The target is a bacterial DNA-binding protein.

Target sequence: MKYLIDTHIFLWMLFDETKLTEQAKKILSNINNEIYISLVSYWEISLKFSIGKIELEGIKPDELPDKAKDLGIQLLKITEYEVSTFYKLPRFEHKDPFDRLIIWQAINNNLILISKDKNFEDYLKFGLRLL

Starting antibody Fv, with heavy (HC) and light (LC) chains each numbered sequentially: VH: EVQLVESGGGLIQPGGSLRLSCVVSGFTLFRFPFSWIRQAPGKGLEWVSVIKAGGETSYADSVKGRFTISRDSSQNTLYLQMNSLRAEDTAVYYCARYSFSNHAWGQGTLVTVSS VL: DIQMTQSPSPLSASVGDRVTITCQASQDVSKKLNWYQQKPGKAPKLLIHDAEYLQAGVPSRFSGSGSGTDFTFTISSLQPEDIATYYCQQYYSTPYTFGGGTKVEIK

Co-folded model of the target and the binder:
């Protein structure tokens, strides 16, 4: 199965696995599953780190791609199509542009999104597959 | 909590082969890198090998070509296949999970290579 | 391969003393350096990760500092239960080499 993790799931895998659900842990622990992280997540982390909203316990955002590689997490790059068509995804109550772009990527790449944010359920009717 | 339990150690003659096992329990995120580390009697720690989730492996020069690290995620088990054993391979062998949030070490298994 | 040179090799100190152990890498390892404690007959235990961050449950008398090639591990006030061998390890690149260890004894 092919999965996309959101930014929080990625950080919890690295720093606080107690926040992962048992279902998420089972899926993430199965090395036969393809796990992707969006380039958007790295951008979000770097931005929030620079303004003091995220702490990484002594490592810096530019070290995170190597940590992801060690976990067998693959990079999902952003395409011209994804960014230019982003306007087609409704905003709803969820205004965070990082989350909305990650959702749009999950839909367009036919990936199951792993997240604990219940507000993402608003996007199921637009083809989001959510764990 | 995470537990790592090594087994398969014992007495073997030089040139022999042995397979060590490390069973991981109490934690379901089996995607972190795992290492074998050894300690000869009365000596310091020596890193032996690592396996990462994507299957990438690396070895200390002293064991390259003789030792093979592998894992079976369906059994939550890490292996170290040791071939062409030498007296200098005599050590307690530890498996360890490499994690910033929770490093975990087994209790070790003794391998003695002697005539 | 990155060589890790640890000093002093043995160390004797009195209860209450400030103990300092240094670790020098042959190449820049950024902050990717860990400190371990090993008591006789036991597996090693991680005390400090990424040069300076204490693991949960590790007493505040332990500290670490440094970046690049020069790293310091300090016990601010040595306690009897701190008798152990201490190791540094770089994890910047494979092989993830250890220092030679520093055995700390009470004199």
């Amino acid at each position: 199965m092919k999965y996309l993790i959101d930014t929080h799931i990625f950080l919890w895998m690295l720093f606080d696995e107690t926040k992962l659900t048992e279902q998420a842990k089972k899926i993430l622990s199965n090395i036969n599953n393809e796990i992707y992280i969006s380039l958007v997540s790295y951008w979000e982390i770097s931005l929030k780190f620079s303004i003091g909203k995220i702490e990484l316990e002594g490592i810096k955002p530019d070290e995170l791609p190597d940590k992801a590689k060690d976990l067998g997490i693959q990079l999902l790059k952003i395409t011209e199509y994804e960014v230019s068509t982003f306007y087609k995804l409704p905003r709803f109550e969820h205004k965070d542009p990082f989350d909305r772009l990650i959702i749009w990527q999950a839909i367009n790449n036919n990936l199951i999104l792993i997240s604990k944010d219940k507000n993402f359920e608003d996007y199921l009717k637009f083809g989001l597959r959510l764990l | 909590e995470v537990q790592l339990v090594e087994s398969g150690g014992g007495l073997i003659q030089p040139g022999g082969s042995l397979r060590l096992s490390c069973v991981v329990s109490g934690f379901t995120l089996f995607r972190f890198p795992f290492s074998w580390i050894r300690q000869a009697p009365g000596k310091g720690l020596e890193w032996v090998s690592v396996i990462k989730a994507g299957g990438e492996t690396s070895y200390a020069d002293s064991v390259k070509g003789r030792f093979t690290i592998s894992r079976d995620s369906s059994q939550n088990t890490l292996y170290l296949q040791m071939n062409s054993l030498r007296a200098e391979d005599t050590a307690v062998y530890y498996c360890a999970r490499y994690s910033f949030s929770n490093h975990a070490w087994g209790q070790g298994t003794l391998v003695t290579v002697s005539s | 391969d990155i060589q890790m040179t640890q000093s002093p090799s043995p160390l004797s100190a009195s209860v209450g003393d400030r103990v300092t152990i240094t670790c020098q890498a042959s190449q820049d390892v950024s902050k990717k350096l860990n400190w371990y404690q090993q008591k006789p007959g036991k597996a090693p235990k991680l005390l400090i990760h990424d040069a300076e961050y204490l693991q949960a449950g590790v007493p505040s008398r332990f500290s670490g500092s440094g970046s690049g090639t020069d790293f310091t591990f300090t016990i601010s006030s040595l306690q009897p239960e701190d008798i152990a061998t201490y190791y540094c390890q770089q994890y910047y690149s494979t092989p993830y080499t250890f220092g030679g260890g520093t055995k700390v004894e009470i004199k």

All structures and binding effects here are model predictions, and experiments might show something different.

## Variant 1: HC S99F

HC S99F, in CDR-H3, increased predicted affinity over the starting design and was kept. The serine had no steady contact, whereas phenylalanine lay against target L14, K67 and L71, probably covering a nonpolar patch that serine could not reach. HC N102 also gained a hydrogen bond to the target L14 backbone.

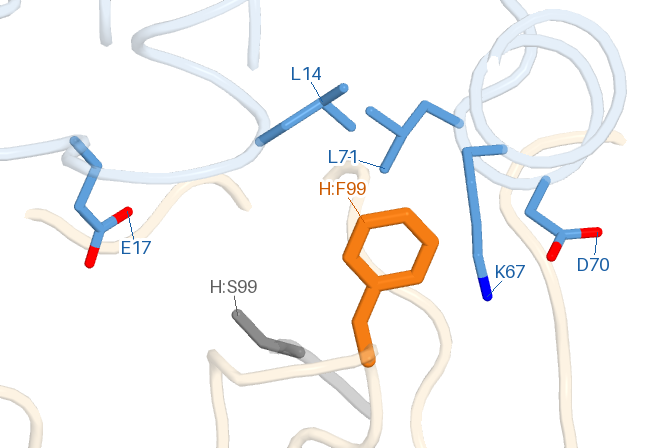
HC S99F, with the old side chain gray, the new one orange, and target L14, K67 and L71 among the residues in blue. The close-ups each come from a single predicted structure, whose polar contacts are dashed; the text follows the consensus of the predictions, so the two can differ.

## Variant 2: HC R31G, LC Y53F

Pairing HC R31G in CDR-H1 with LC Y53F in CDR-L2 was computed to be highly unfavorable. The arginine had hydrogen-bonded to the target backbone at L28, N30, N33, L71 and G72, and the tyrosine had rested on target E57 and G58. This variant could not be placed reliably, so its contacts were unknown, though I suspected the missing arginine.

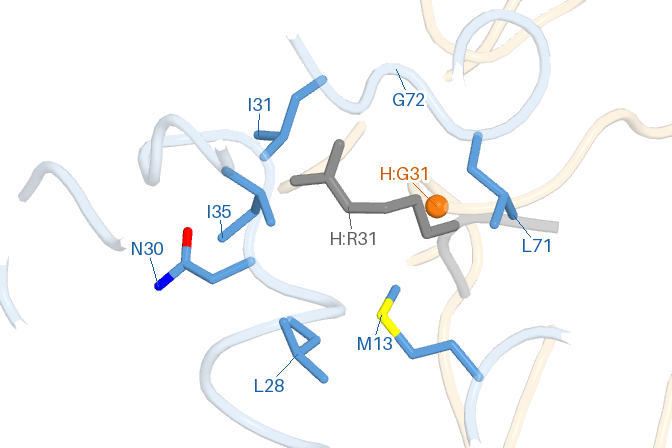
HC R31G near target L28, N30, L71 and G72.

## Variant 3: HC T28A, R31N, F99Y

With HC T28A, R31N and F99Y, the modelled interaction got much weaker. Alanine lost a backbone hydrogen bond to target S29, and the shorter asparagine kept backbone bonds only to target L28 and L71. Tyrosine retained target L14 but left K67 and L71, perhaps because its hydroxyl was hard to bury. The salt bridge from HC K52 to target D70 also disappeared.

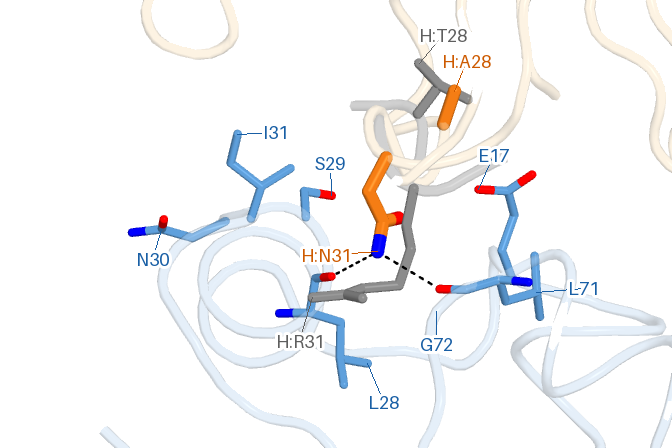
HC R31N and T28A beside target L28, S29 and L71.

## Variant 4: HC F100Y

HC F100Y, in CDR-H3, left predicted affinity about the same and was not kept. Phenylalanine had contacted target F15, G58 and I59, while tyrosine held only I59. The exact seating of this ring apparently mattered little.

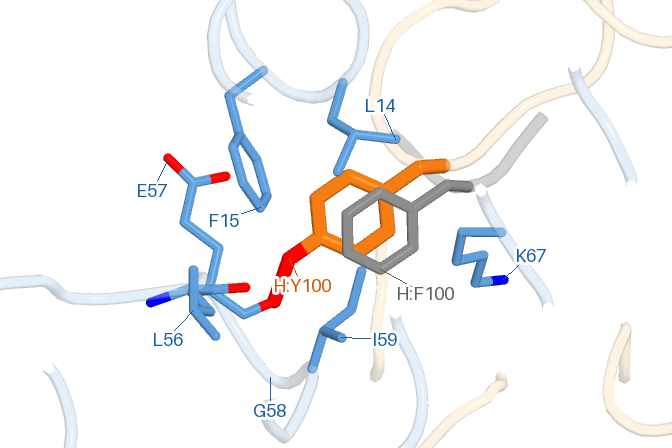
HC F100Y with target F15, G58 and I59.

## Variant 5: HC L29R

The CDR-H1 mutation HC L29R was expected to give a weaker binder. Leucine had nestled against target M13 and L28, with a backbone hydrogen bond to E17. Arginine only grazed target S29, and HC F30 lost its backbone bond to that serine. The hydrophobic site probably could not accommodate a charge.

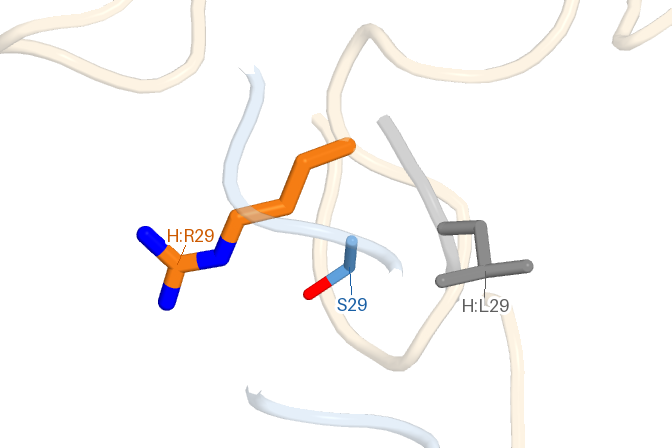
HC L29R near target S29, with the old binder laid onto the new pose.

## Variant 6: HC F32P

HC F32P, also in CDR-H1, was computed to be roughly neutral and was not adopted. Proline preserved the contact with target L71. HC K52 lost its salt bridge to target D70, but LC K32 and D50 gained bridges to target D66 and K67, respectively, which may have compensated.

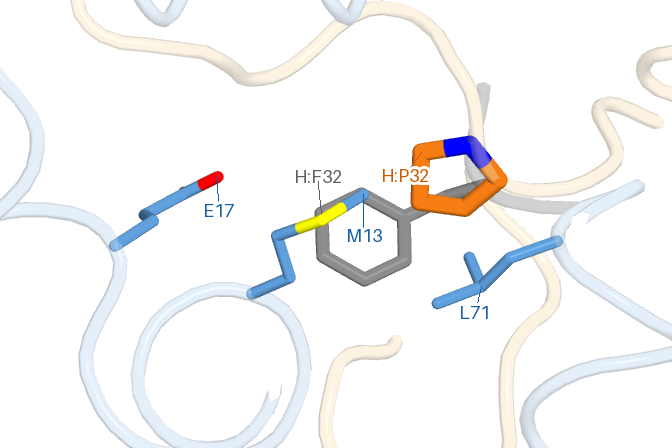
HC F32P with target M13, E17 and L71.

## Variant 7: HC F27L, F100Y

Together, HC F27L and F100Y were about level by the score, so variant 1 remained the best design so far. In CDR-H1, leucine gave up packing against target E22 and a backbone hydrogen bond to K25. Tyrosine this time hydrogen-bonded to the target backbone at E57 and I59, possibly offsetting that loss.

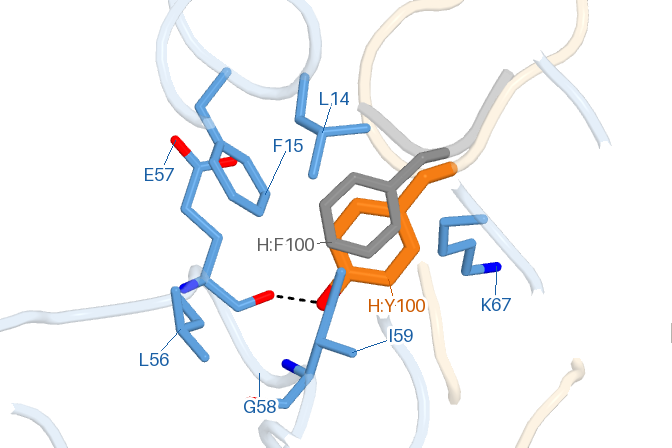
HC F100Y beside target F15, E57 and I59.

## Variant 8: HC G54L, Y98L, N102R

The modelled interaction got stronger with HC G54L, Y98L and N102R, and all three were carried forward. In CDR-H2, HC L54 reached target G72, where glycine had made no steady contact. HC R102 kept the bond to the target L14 backbone and formed a salt bridge to target E17, while HC R97 lost its own. HC position 98 had no steady contact before or after. No single mutation could be credited.

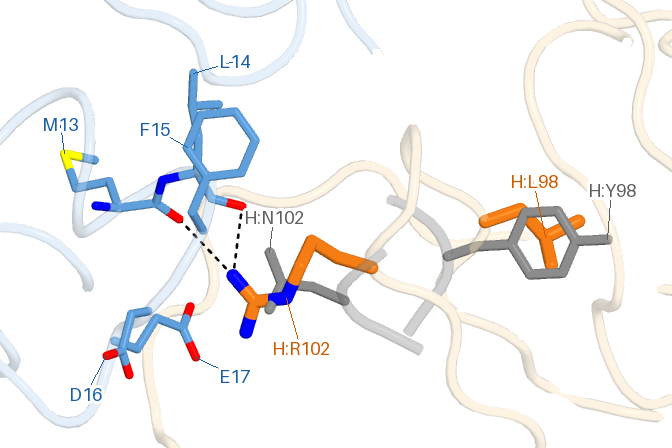
HC N102R and Y98L, shown with target L14, F15 and E17.

## Variant 9: HC F27R, F100L

HC F27R with F100L was superior by the score and became the best design so far. Arginine exchanged packing against target E17, T18 and K25 for a salt bridge to E22, plausibly suiting this polar surface. Leucine retained target F15, I59 and K67 and traded G58 for the hydrophobic L14. Elsewhere, HC A53 gained a backbone hydrogen bond with target D70, and HC R97 recovered its bridge to target E17.

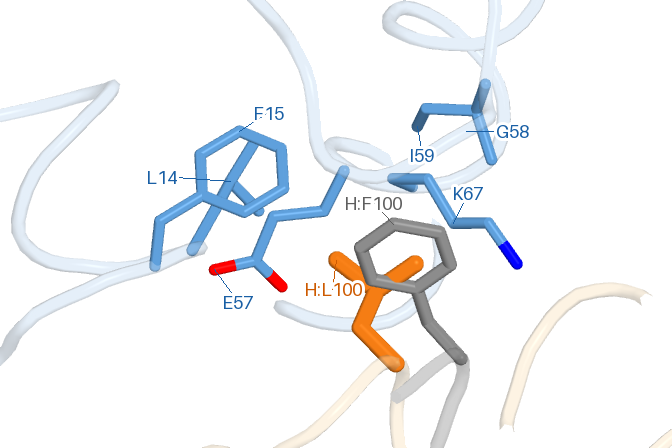
HC F100L among target L14, F15, I59 and K67.

## Variant 10: HC R27I, R31S, L54I

Predicted affinity decreased sharply with HC R27I, R31S and L54I. HC I27 contacted target E17 but could not replace the salt bridge to E22, and HC S31 made none of arginine's backbone bonds. HC T28 and L29 also lost hydrogen bonds to target E17. Since HC I54 still met target G72, the damage probably lay in CDR-H1.

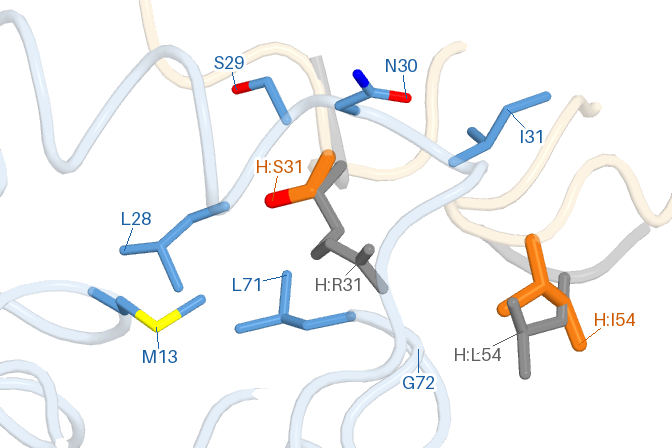
HC R31S and L54I near target L28, L71 and G72.

## Variant 11: HC T28Y

HC T28Y left the modelled interaction essentially unchanged and was dropped. Threonine's hydrogen bond to target E17 gave way to a glancing contact with S29, and HC L29 lost some packing. The contacts did not explain why this cost so little.

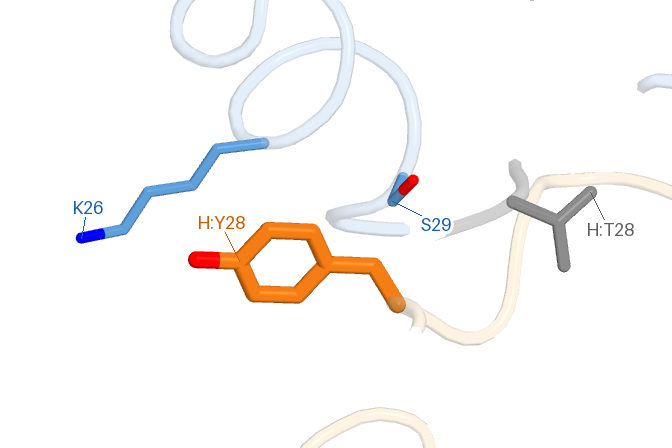
HC T28Y near target K26 and S29, with the old binder laid onto the new pose.

## Variant 12: HC R31P

On its own, HC R31P was inferior by the score. Proline, which cannot donate hydrogen bonds, lost the whole network to the target backbone and merely brushed target L28, S29, D70 and L71. HC T28 and R97 also let go of target E17. This supported a role for the arginine, although proline's rigidity may have contributed.

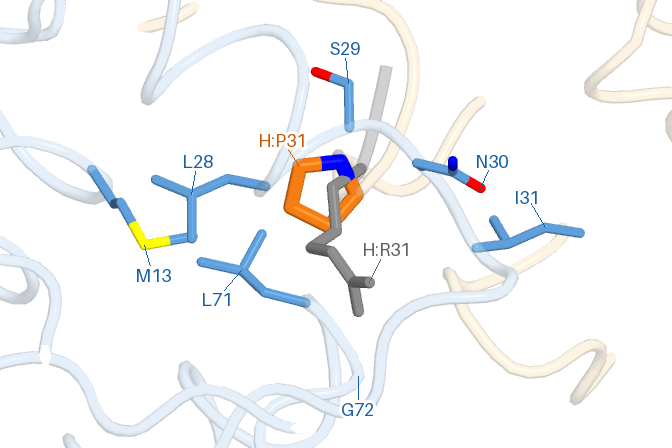
HC R31P with target L28, S29, L71 and G72.

## Variant 13: HC L54N, F99S, L100F

The combination of HC L54N, F99S and L100F was computed to be unfavorable. Asparagine only skimmed target G72, and serine abandoned the patch formed by target L14, K67, D70 and L71. HC F100 kept the same partners as leucine. Given variant 1, removing the HC F99 ring likely explained at least part of the decline.

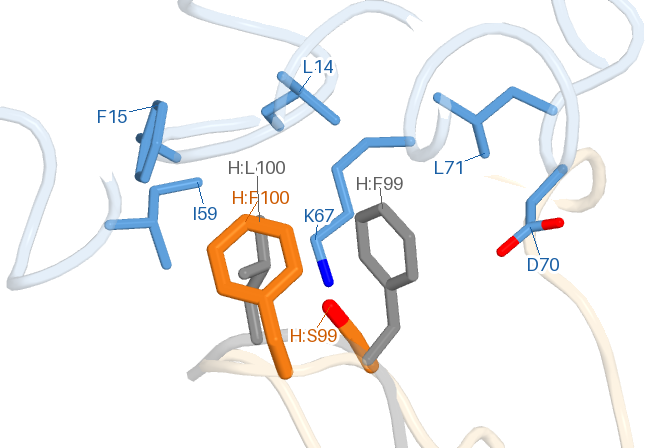
HC L100F and F99S with target L14, F15, K67 and L71.

## Variant 14: HC F34Y

With HC F34Y, in CDR-H1, the design was expected to be a stronger binder, and the mutation was retained. Neither ring contacted the target steadily. HC R31 gained packing against target I35 while losing its backbone bonds to N30 and N33. An indirect effect on the loop was possible, but the contacts offered no clear explanation.

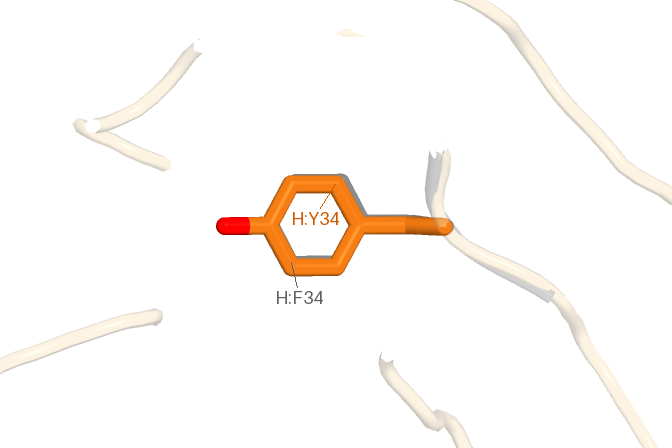
HC F34Y, with no target residue close enough to be drawn.

## Variant 15: HC F99R, L100F, R102E

HC F99R, L100F and R102E made the modelled interaction far weaker. HC R99 lost all of the ring's packing, while HC F100 again kept leucine's partners. HC R102 had by now been lying against target F15 and bonding to its backbone; glutamate instead put a negative charge near target E17. Lost hydrophobic contact and charge repulsion probably both hurt.

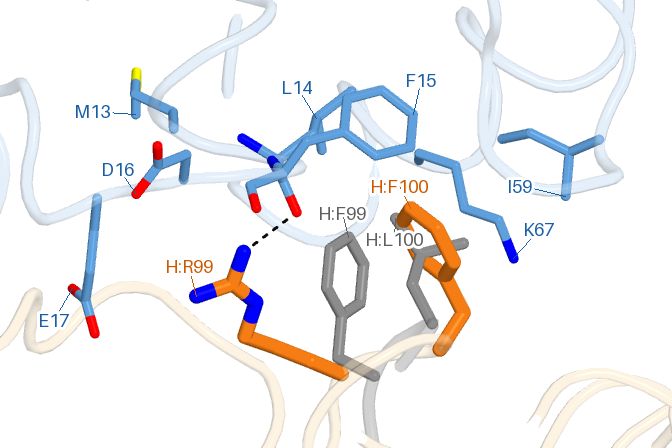
HC L100F and F99R near target L14, F15, I59 and K67.

## Variant 16: HC R27E, F30I

HC R27E with F30I decreased predicted affinity, and neither was kept. Arginine had lain against target E22, with a backbone bond to K25. Glutamate formed a salt bridge to target K25 but sat close to E22, where repulsion may have cancelled the benefit. HC I30 lost the backbone bond to target S29, and HC R97 its bridge to target E17.

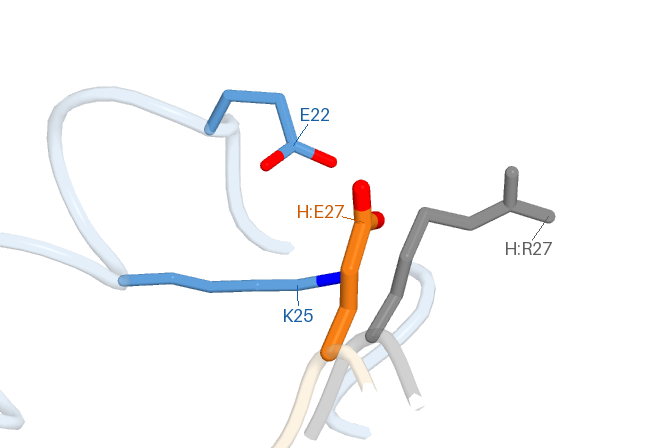
HC R27E with target E22 and K25.

## The final design and what the target wants

Variant 14 was the best overall, carrying HC F27R, F34Y, G54L, Y98L, S99F, F100L and N102R. Its predicted affinity was far above that of the start, and its interface was modelled with confidence.

Final sequence: VH: EVQLVESGGGLIQPGGSLRLSCVVSGRTLFRFPYSWIRQAPGKGLEWVSVIKALGETSYADSVKGRFTISRDSSQNTLYLQMNSLRAEDTAVYYCARLFLSRHAWGQGTLVTVSS VL: DIQMTQSPSPLSASVGDRVTITCQASQDVSKKLNWYQQKPGKAPKLLIHDAEYLQAGVPSRFSGSGSGTDFTFTISSLQPEDIATYYCQQYYSTPYTFGGGTKVEIK

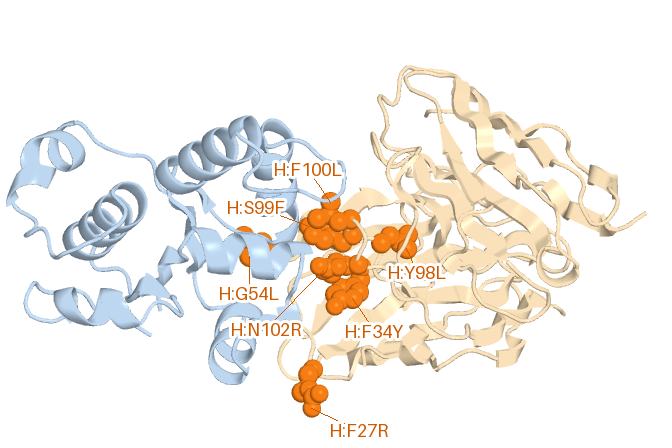
The final complex, with the target pale blue, the binder pale orange and the side chains that differ from the start as orange spheres.

The predictions favored an interface carried mainly by CDR-H1 and CDR-H3. The clearest preferences were for phenylalanine at HC 99 against target L14, K67 and L71, leucine at HC 29 against target M13 and L28, and a long hydrogen-bond donor, arginine, at HC 31 to reach the target backbone at L28, L71 and G72. Tyrosine at HC 34 helped without steady contact.

Around this core, the favored design placed arginines at HC 27 and 102 near target E22 and E17, and leucines at HC 54 and 100 against target G72 and the F15/I59 surface, though these were gained only in combinations. HC K52 and A53 held target D70, while HC 28, 32 and 100 each tolerated a substitution.

The predictions argued against shortening HC R31, putting charged or small polar side chains at the hydrophobic anchors, and bringing acidic residues close to target E17 or E22.